Q: A phenylalanine on a target helix, with other aromatic rings nearby and charged residues around them, marks this site on a bacterial 4-vinyl reductase (4VR) domain-containing protein. The design is a 75-residue minibinder.

Target: MENKILKDLCFAPERGGLFYKEARYLLIRPEVLVTFQKEIEKELGEKADRILFQSGFQGGSLSSKKYREVFHFSDEEMVRFMIEMGPQIGWGRFELEGFDPVKKELSVKVYHSPFAEAYGSSTTPVCHFICGVLSGMAGVVFNQESKADEILCLAKGDSFCKFQLR

Starting binder: SEDLAKILASNLKKAKASEDPEKFLEQFYKELGGFFFDTEEDYQEGLALINNPNATDEDIDAAVEEMRKRAEARQ

In silico complex, binder last:
């Protein structure tokens, strides 16, 4: 499989910037993001989970609204595109397990989440950014407030991460 | 992939039916084109399809399937 972002990623030396089209990207190791997550967990406890989730939620919601309003993506097209985007941006291997637009249900597996791998062992799920992004998209797709839960997580010792919205 | 090909075919049909097909496709290409068009030649083929009044939805589906197959062969 060819990575569509990597193929067209451009270096702008005068800016010291990496760009895919007009979107600026950063090369950041997952360890940096996980250290941030662990530090805010130390300060805020469970509030940290909400902050990380909400950050992903805003991104997922805003992107999905654009795809709907500018490009007229159908519900299924938005979900399928998210599944393709996940690996393209390095967030692991995404698999759509279930999507029911009538019952407003969604189930997504993520293998090799860099967030869970870098986090290490946890008693609770840790992939709050991914969960937020999927929930923000689902809110647009289902046209209602939507919140997925990470019911399986690599950091808990599961074989993959699984996100479910019922 | 098959999912990206289906999305591309759908968006070519939407562009062709829009008020300004070339502007629609240009914006689609600018924002998302790298995901959907493997090469510049594929994009130009898409542009020709939306500007061809005789191209049917079936012509678009077939052209996109050929784009998908060419992309697989380059892998």
């Amino acid at each position: 499989m060819e990575n569509k972002i990597l193929k067209d990623l451009c270096f702008a030396p005068e800016r010291g910037g990496l760009f895919y089209k007009e979107a600026r990207y950063l090369l950041i190791r997952p360890e940096v993001l996980v250290t941030f997550q662990k530090e805010i967990e130390k300060e805020l406890g469970e509030k940290a989970d909400r902050i990380l989730f909400q950050s992903g939620f805003q991104g997922g919601s805003l992107s999905s609204k654009k795809y709907r309003e500018v490009f007229h993506f159908s519900d299924e097209e938005m979900v399928r595109f998210m599944i393709e985007m996940g690996p393209q941006i390095g967030w692991g291997r995404f698999e759509l397990e279930g999507f029911d637009p009538v019952k407003k249900e969604l189930s997504v597996k993520v293998y090799h989440s860099p967030f869970a791998e870098a986090y290490g062992s946890s008693t609770t799920p840790v992939c709050h950014f991914i969960c937020g992004v999927l929930s923000g998209m689902a809110g647009v797709v289902f046209n209602q407030e939507s919140k997925a839960d990470e019911i399986l997580c690599l950091a808990k010792g599961d074989s993959f991460c699984k996100f479910q919205l019922r | 992939s098959e999912d990206l090909a289906k999305i591309l075919a759908s968006n070519l049909k939407k562009a062709k039916a829009s008020e300004d097909p070339e502007k629609f496709l240009e914006q689609f290409y600018k924002e998302l084109g790298g995901f959907f068009f493997d090469t510049e030649e594929d994009y130009q083929e898409g542009l020709a399809l939306i500007n061809n009044p005789n191209a049917t939805d079936e012509d678009i589906d077939a052209a996109v399937e050929e784009m998908r197959k060419r992309a697989e062969a380059r892998q």

What are the answers based on?

A: Every structure, and every verdict on whether a mutation helps, hurts or preserves binding, is computed rather than measured. Each mutant is compared with the parent sequence, meaning the best design up to that point.

Q: Does S1G leave the binder's affinity intact?

A: Yes, predicted affinity is about the same. The binder's N-terminal Ser1 hydrogen-bonds to target Glu84, which glycine only grazes. That bond appears dispensable, perhaps because water competes well at a chain end. The parent sequence stays.

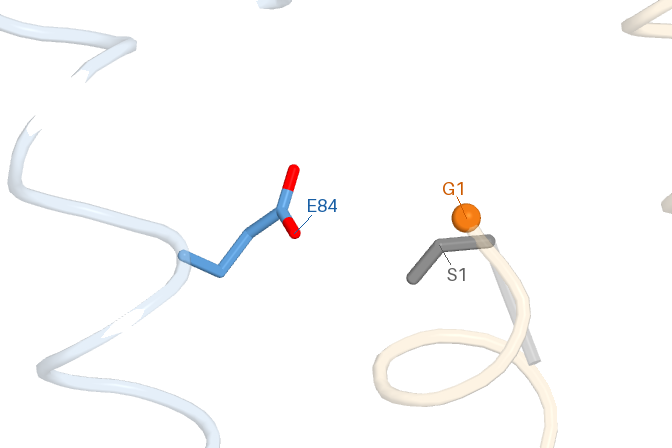
S1G beside target Glu84, with the old side chain in gray, the new in orange and target residues in blue. Throughout, dashed lines are the polar contacts of just the one model drawn; the description keeps to bonds found in a majority of the models.

Q: Does F36L undermine what the parent sequence does well?

A: Yes, it is predicted to bind worse. The binder's loop residue Phe36 rests against target Phe81, and the leucine mutant cannot be placed reliably. Leucine keeps the hydrophobic character, so the flat ring itself may matter.

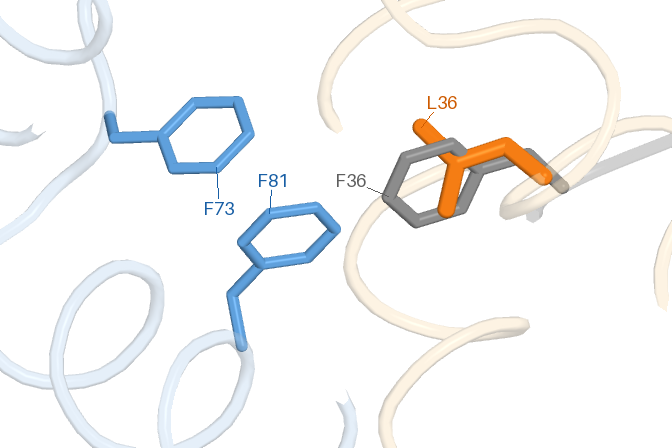
F36L with target Phe73 and Phe81.

Q: Is binding diminished in the D38M mutant?

A: Yes, the prediction is weaker binding. Asp38, in the same binder loop, forms salt bridges with target Lys4 and Lys7, and its backbone hydrogen-bonds to Lys7. The mutant's pose is uncertain, but losing those charge pairs plausibly outweighs any relief from repulsion by nearby target Glu2.

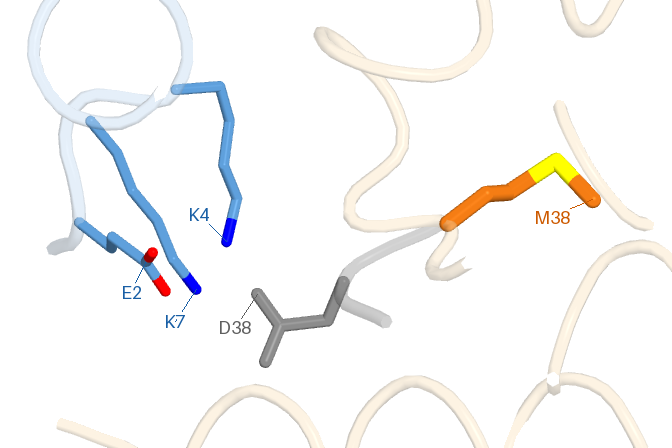
D38M with target Glu2, Lys4 and Lys7.

Q: How should L4F+E31F+F35Y be ranked against the parent sequence?

A: Below it in predicted binding. In the parent, binder Leu4 lies against target Phe81 and Glu84, while Glu31 pairs with target Lys66 and touches Phe71. Binder Phe35 nestles among target Lys4, Ile5, Tyr20, Phe81, Met85 and Gln88. Added bulk or the lost salt bridge could be responsible, but no dependable pose emerges and the mutations cannot be separated.

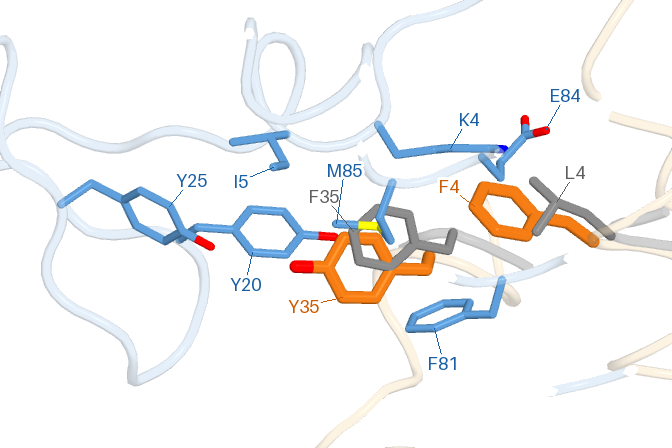
F35Y and L4F with target residues including Ile5, Tyr20, Phe81, Glu84 and Met85.

Q: Would ordering F37V give me a better binder?

A: No, a far worse one by prediction. The binder's Phe37 only brushes target Lys7, so its contacts do not explain the drop, and the mutant's placement is unresolved. The ring may support the loop's shape.

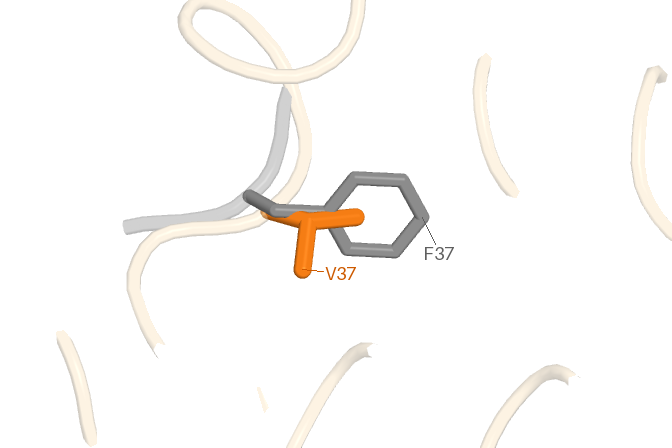
F37V, with no target residue close enough to be drawn.

Q: Is S1K+F24M+D38K beneficial, detrimental or neutral?

A: Strongly detrimental, as modelled. It replaces the serine that bonds to target Glu84, removes a helix 2 ring from target Phe71 and His72, and reverses the charge facing target Lys4 and Lys7. Repulsion there would fit the D38M result, though with several mutations and no trustworthy pose, that is an inference.

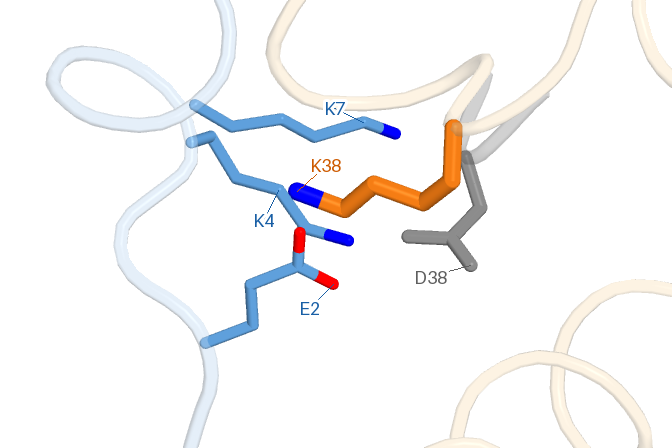
D38K, laid onto the earlier design's pose, with target Glu2, Lys4 and Lys7.

Q: Does L32F leave affinity intact?

A: Predicted affinity actually increases. Leu32, on the binder's helix 2, sits among target Tyr67, Phe71, Phe73 and Phe81. Phenylalanine keeps all those partners and adds a backbone hydrogen bond to target Tyr20. A broader ring probably fills this aromatic cluster better. Neighbors adjust too: binder Glu31 reaches target Tyr67, while binder Leu4 leaves target Phe81. This mutant becomes the parent sequence.

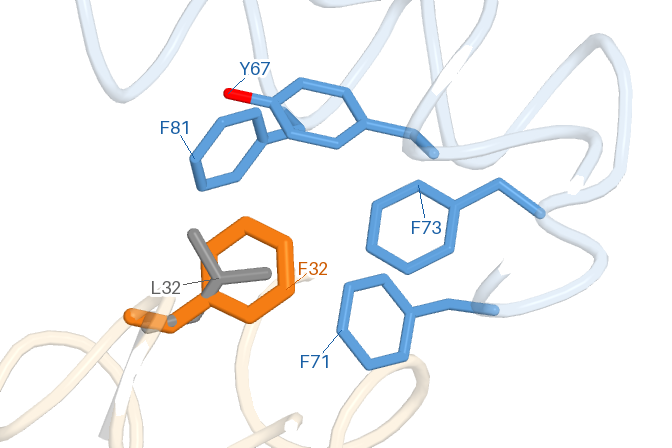
L32F among target Tyr67, Phe71, Phe73 and Phe81.

Q: Does Q75L undermine the parent sequence?

A: No, it keeps pace in the predictions. The binder's C-terminal Gln75 touches and hydrogen-bonds to target Glu2, and leucine keeps only the touch. Binder Lys30 also loses its salt bridge with target Glu22, suggesting that neither polar link is essential. Gln75 stays.

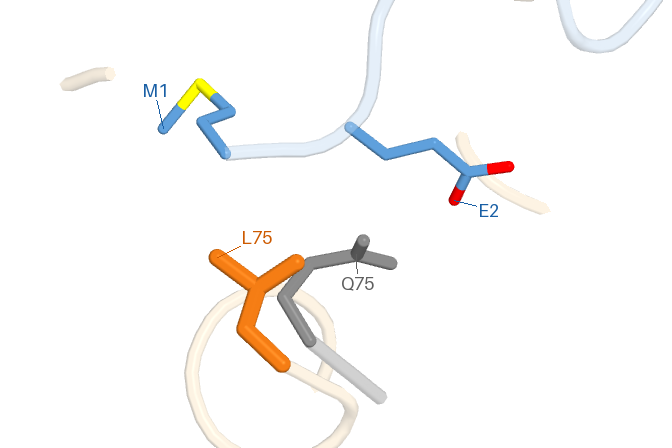
Q75L with target Met1 and Glu2.

Q: Is binding diminished in the G34I mutant?

A: Yes, predicted binding falls sharply. Gly34, in the binder loop after helix 2, makes a backbone hydrogen bond to target Tyr20. The mutant has no convincing placement. Glycine needs little room and allows backbone angles that branched isoleucine resists, and either property could matter here.

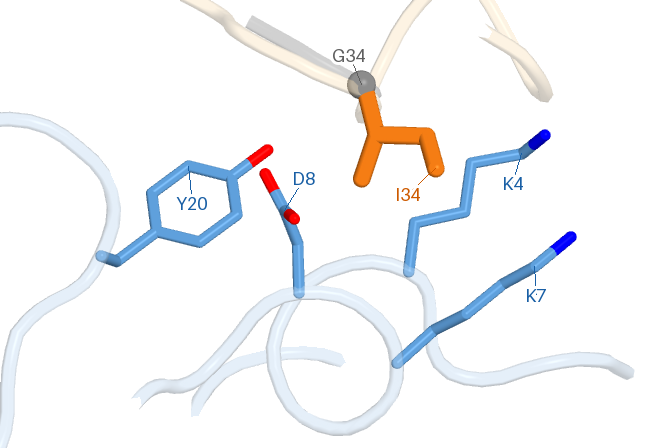
G34I with target Lys4, Lys7, Asp8 and Tyr20.

Q: Where does K14L+F28M+G34Y rank?

A: Far below the parent sequence in computed binding. Binder Lys14, on helix 1, pairs with target Glu77 and hydrogen-bonds to the backbone of target Phe71 and His72, which leucine's side chain cannot do. Binder Phe28 gives up a ring that meets target Phe71 and Phe73, and position 34 again gains bulk. The pose is unreliable, and any of these could contribute.

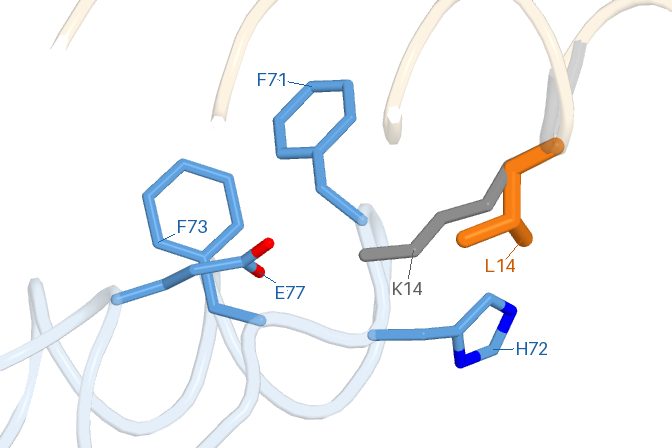
K14L, laid onto the earlier design's pose, with target Phe71, His72, Phe73 and Glu77.

Q: Would ordering E2D+Q27L+K30N give me a better binder?

A: Yes, a better one is expected. Binder position 2 has no lasting target contact before or after. On helix 2, Leu27 lies against target Phe71 as glutamine did, while Asn30 gives up lysine's salt bridge with target Glu22 and just skims Lys21. A nonpolar leucine may suit the Phe71 ring better, but no mutant isolates it. All three mutations enter the parent sequence.

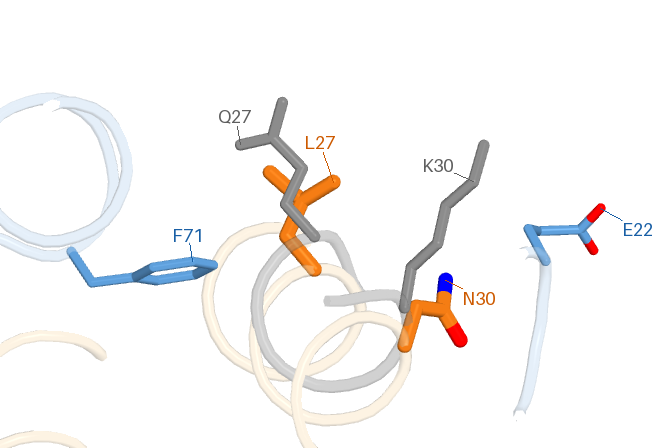
Q27L and K30N with target Glu22 and Phe71.

Q: Which label fits L4E+I7L+E31V: beneficial, detrimental or neutral?

A: Detrimental, by a large predicted margin. Binder position 4 becomes acidic beside target Glu84. Binder Ile7, which fits against target Phe73, Glu77 and Phe81, changes shape. Valine cannot reproduce Glu31's salt bridge with target Lys66. Each is a plausible cost, but the mutant's pose is too uncertain to say more.

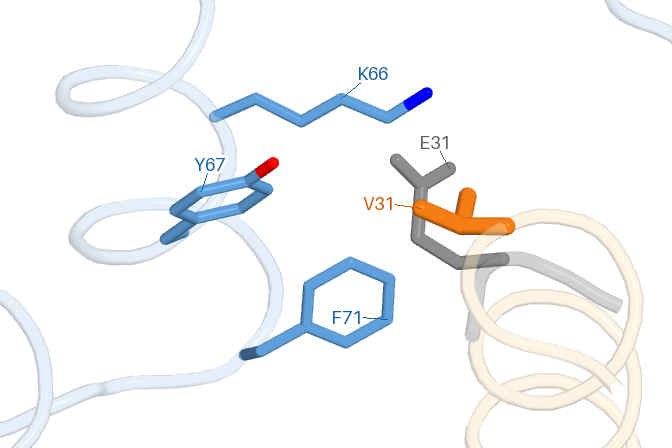
E31V with target Lys66, Tyr67 and Phe71.

Q: Does L4K+N11V+G34D leave affinity intact?

A: No, predicted affinity drops. The binder's new Lys4 touches target Glu84, as leucine did, without forming a salt bridge. Val11 only grazes target Phe73. Gly34's backbone bond, which in this parent goes to target Asp8, disappears, and Asp34 sits against that like charge. It does pair with target Lys7, but binder Asp38 loses its own bridge to that lysine. This trade may be a poor one, though the blame cannot be assigned to one mutation.

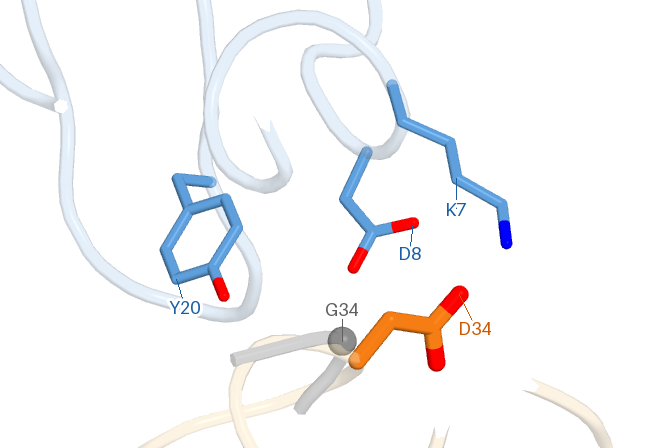
G34D with target Lys7, Asp8 and Tyr20.

Q: Does Y29F+F36Y+F37L undermine the parent sequence?

A: Yes, severely, according to the prediction. Binder Phe29 makes fuller contact with target Lys21 than tyrosine did, Tyr36 still meets target Phe81, and Leu37 loses the faint contact with target Lys7. These small shifts do not account for so large a fall. As with F37V, removing the ring at 37 may disturb the loop, but the other mutations could also contribute.

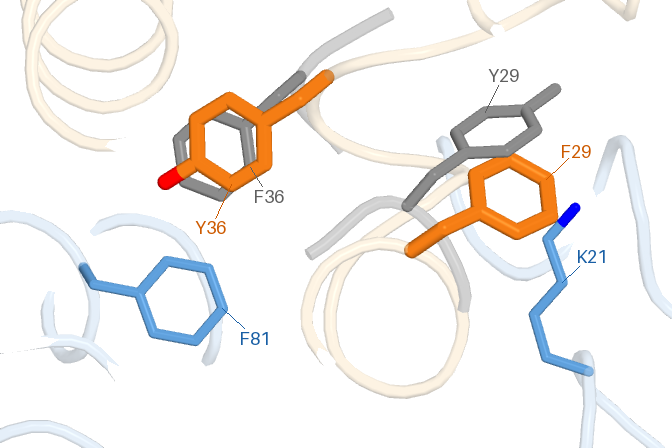
F36Y and Y29F with target Lys21 and Phe81.

Q: Is binding diminished in the N11I mutant?

A: No, it is predicted to be enhanced. Asn11, on the binder's helix 1, hardly reaches target Phe71 and Phe73, whereas isoleucine settles against both. Binder Phe24 and Phe28 also regain contact with target His72 and Phe73, respectively, although the earlier mutant containing N11V showed that too. Isoleucine probably supplies nonpolar reach that asparagine and the shorter valine lack. The mutation is kept.

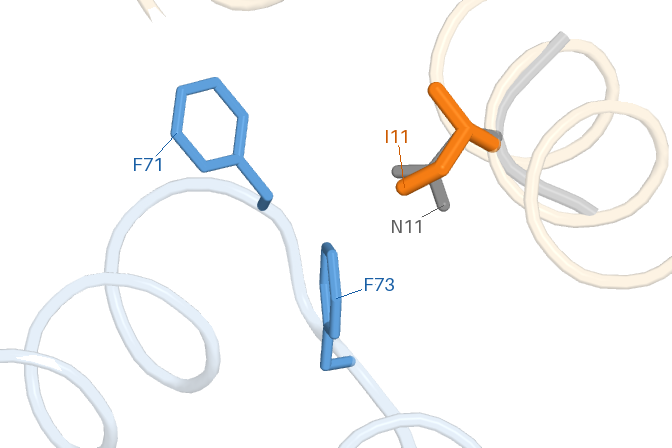
N11I with target Phe71 and Phe73.

Q: Which design comes out best overall?

A: The one carrying E2D+N11I+Q27L+K30N+L32F. It is predicted to bind far better than the starting design, and its interface is modelled with confidence.

Final binder: SDDLAKILASILKKAKASEDPEKFLELFYNEFGGFFFDTEEDYQEGLALINNPNATDEDIDAAVEEMRKRAEARQ

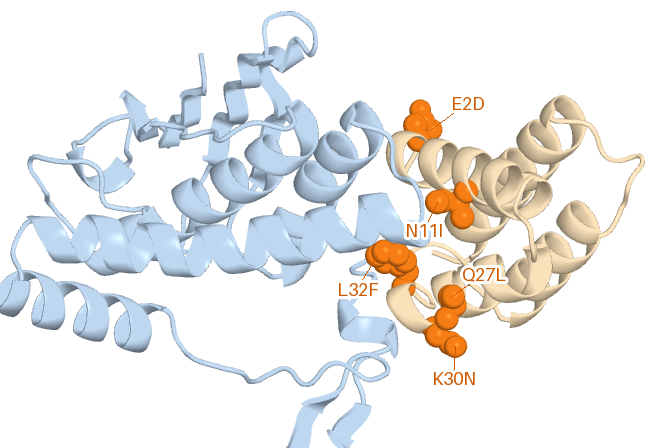
The whole final complex, with the target in pale blue, the binder in pale orange and side chains that differ from the start as orange spheres.

Q: What does this target want from a binder?

A: The predictions favor close nonpolar coverage of target Tyr67, Phe71, Phe73 and Phe81. The clearest support is for phenylalanine at binder positions 32 and 36 and isoleucine at 11. Binder Ile7, Phe24, Leu27, Phe28 and Phe35 complete that surface, though they are only tested in combinations.

Around the rim, the models favor complementary charges: binder Asp38 facing target Lys4 and Lys7 and, less certainly, binder Glu31 facing Lys66 and Lys14 facing Glu77. The hydrogen bonds from the binder's two ends appear optional.

The predictions argue against putting a side chain at binder position 34, removing the negative charge at 38, or replacing the rings at 36 and 37 with smaller aliphatic groups, even though Phe37 scarcely meets the target.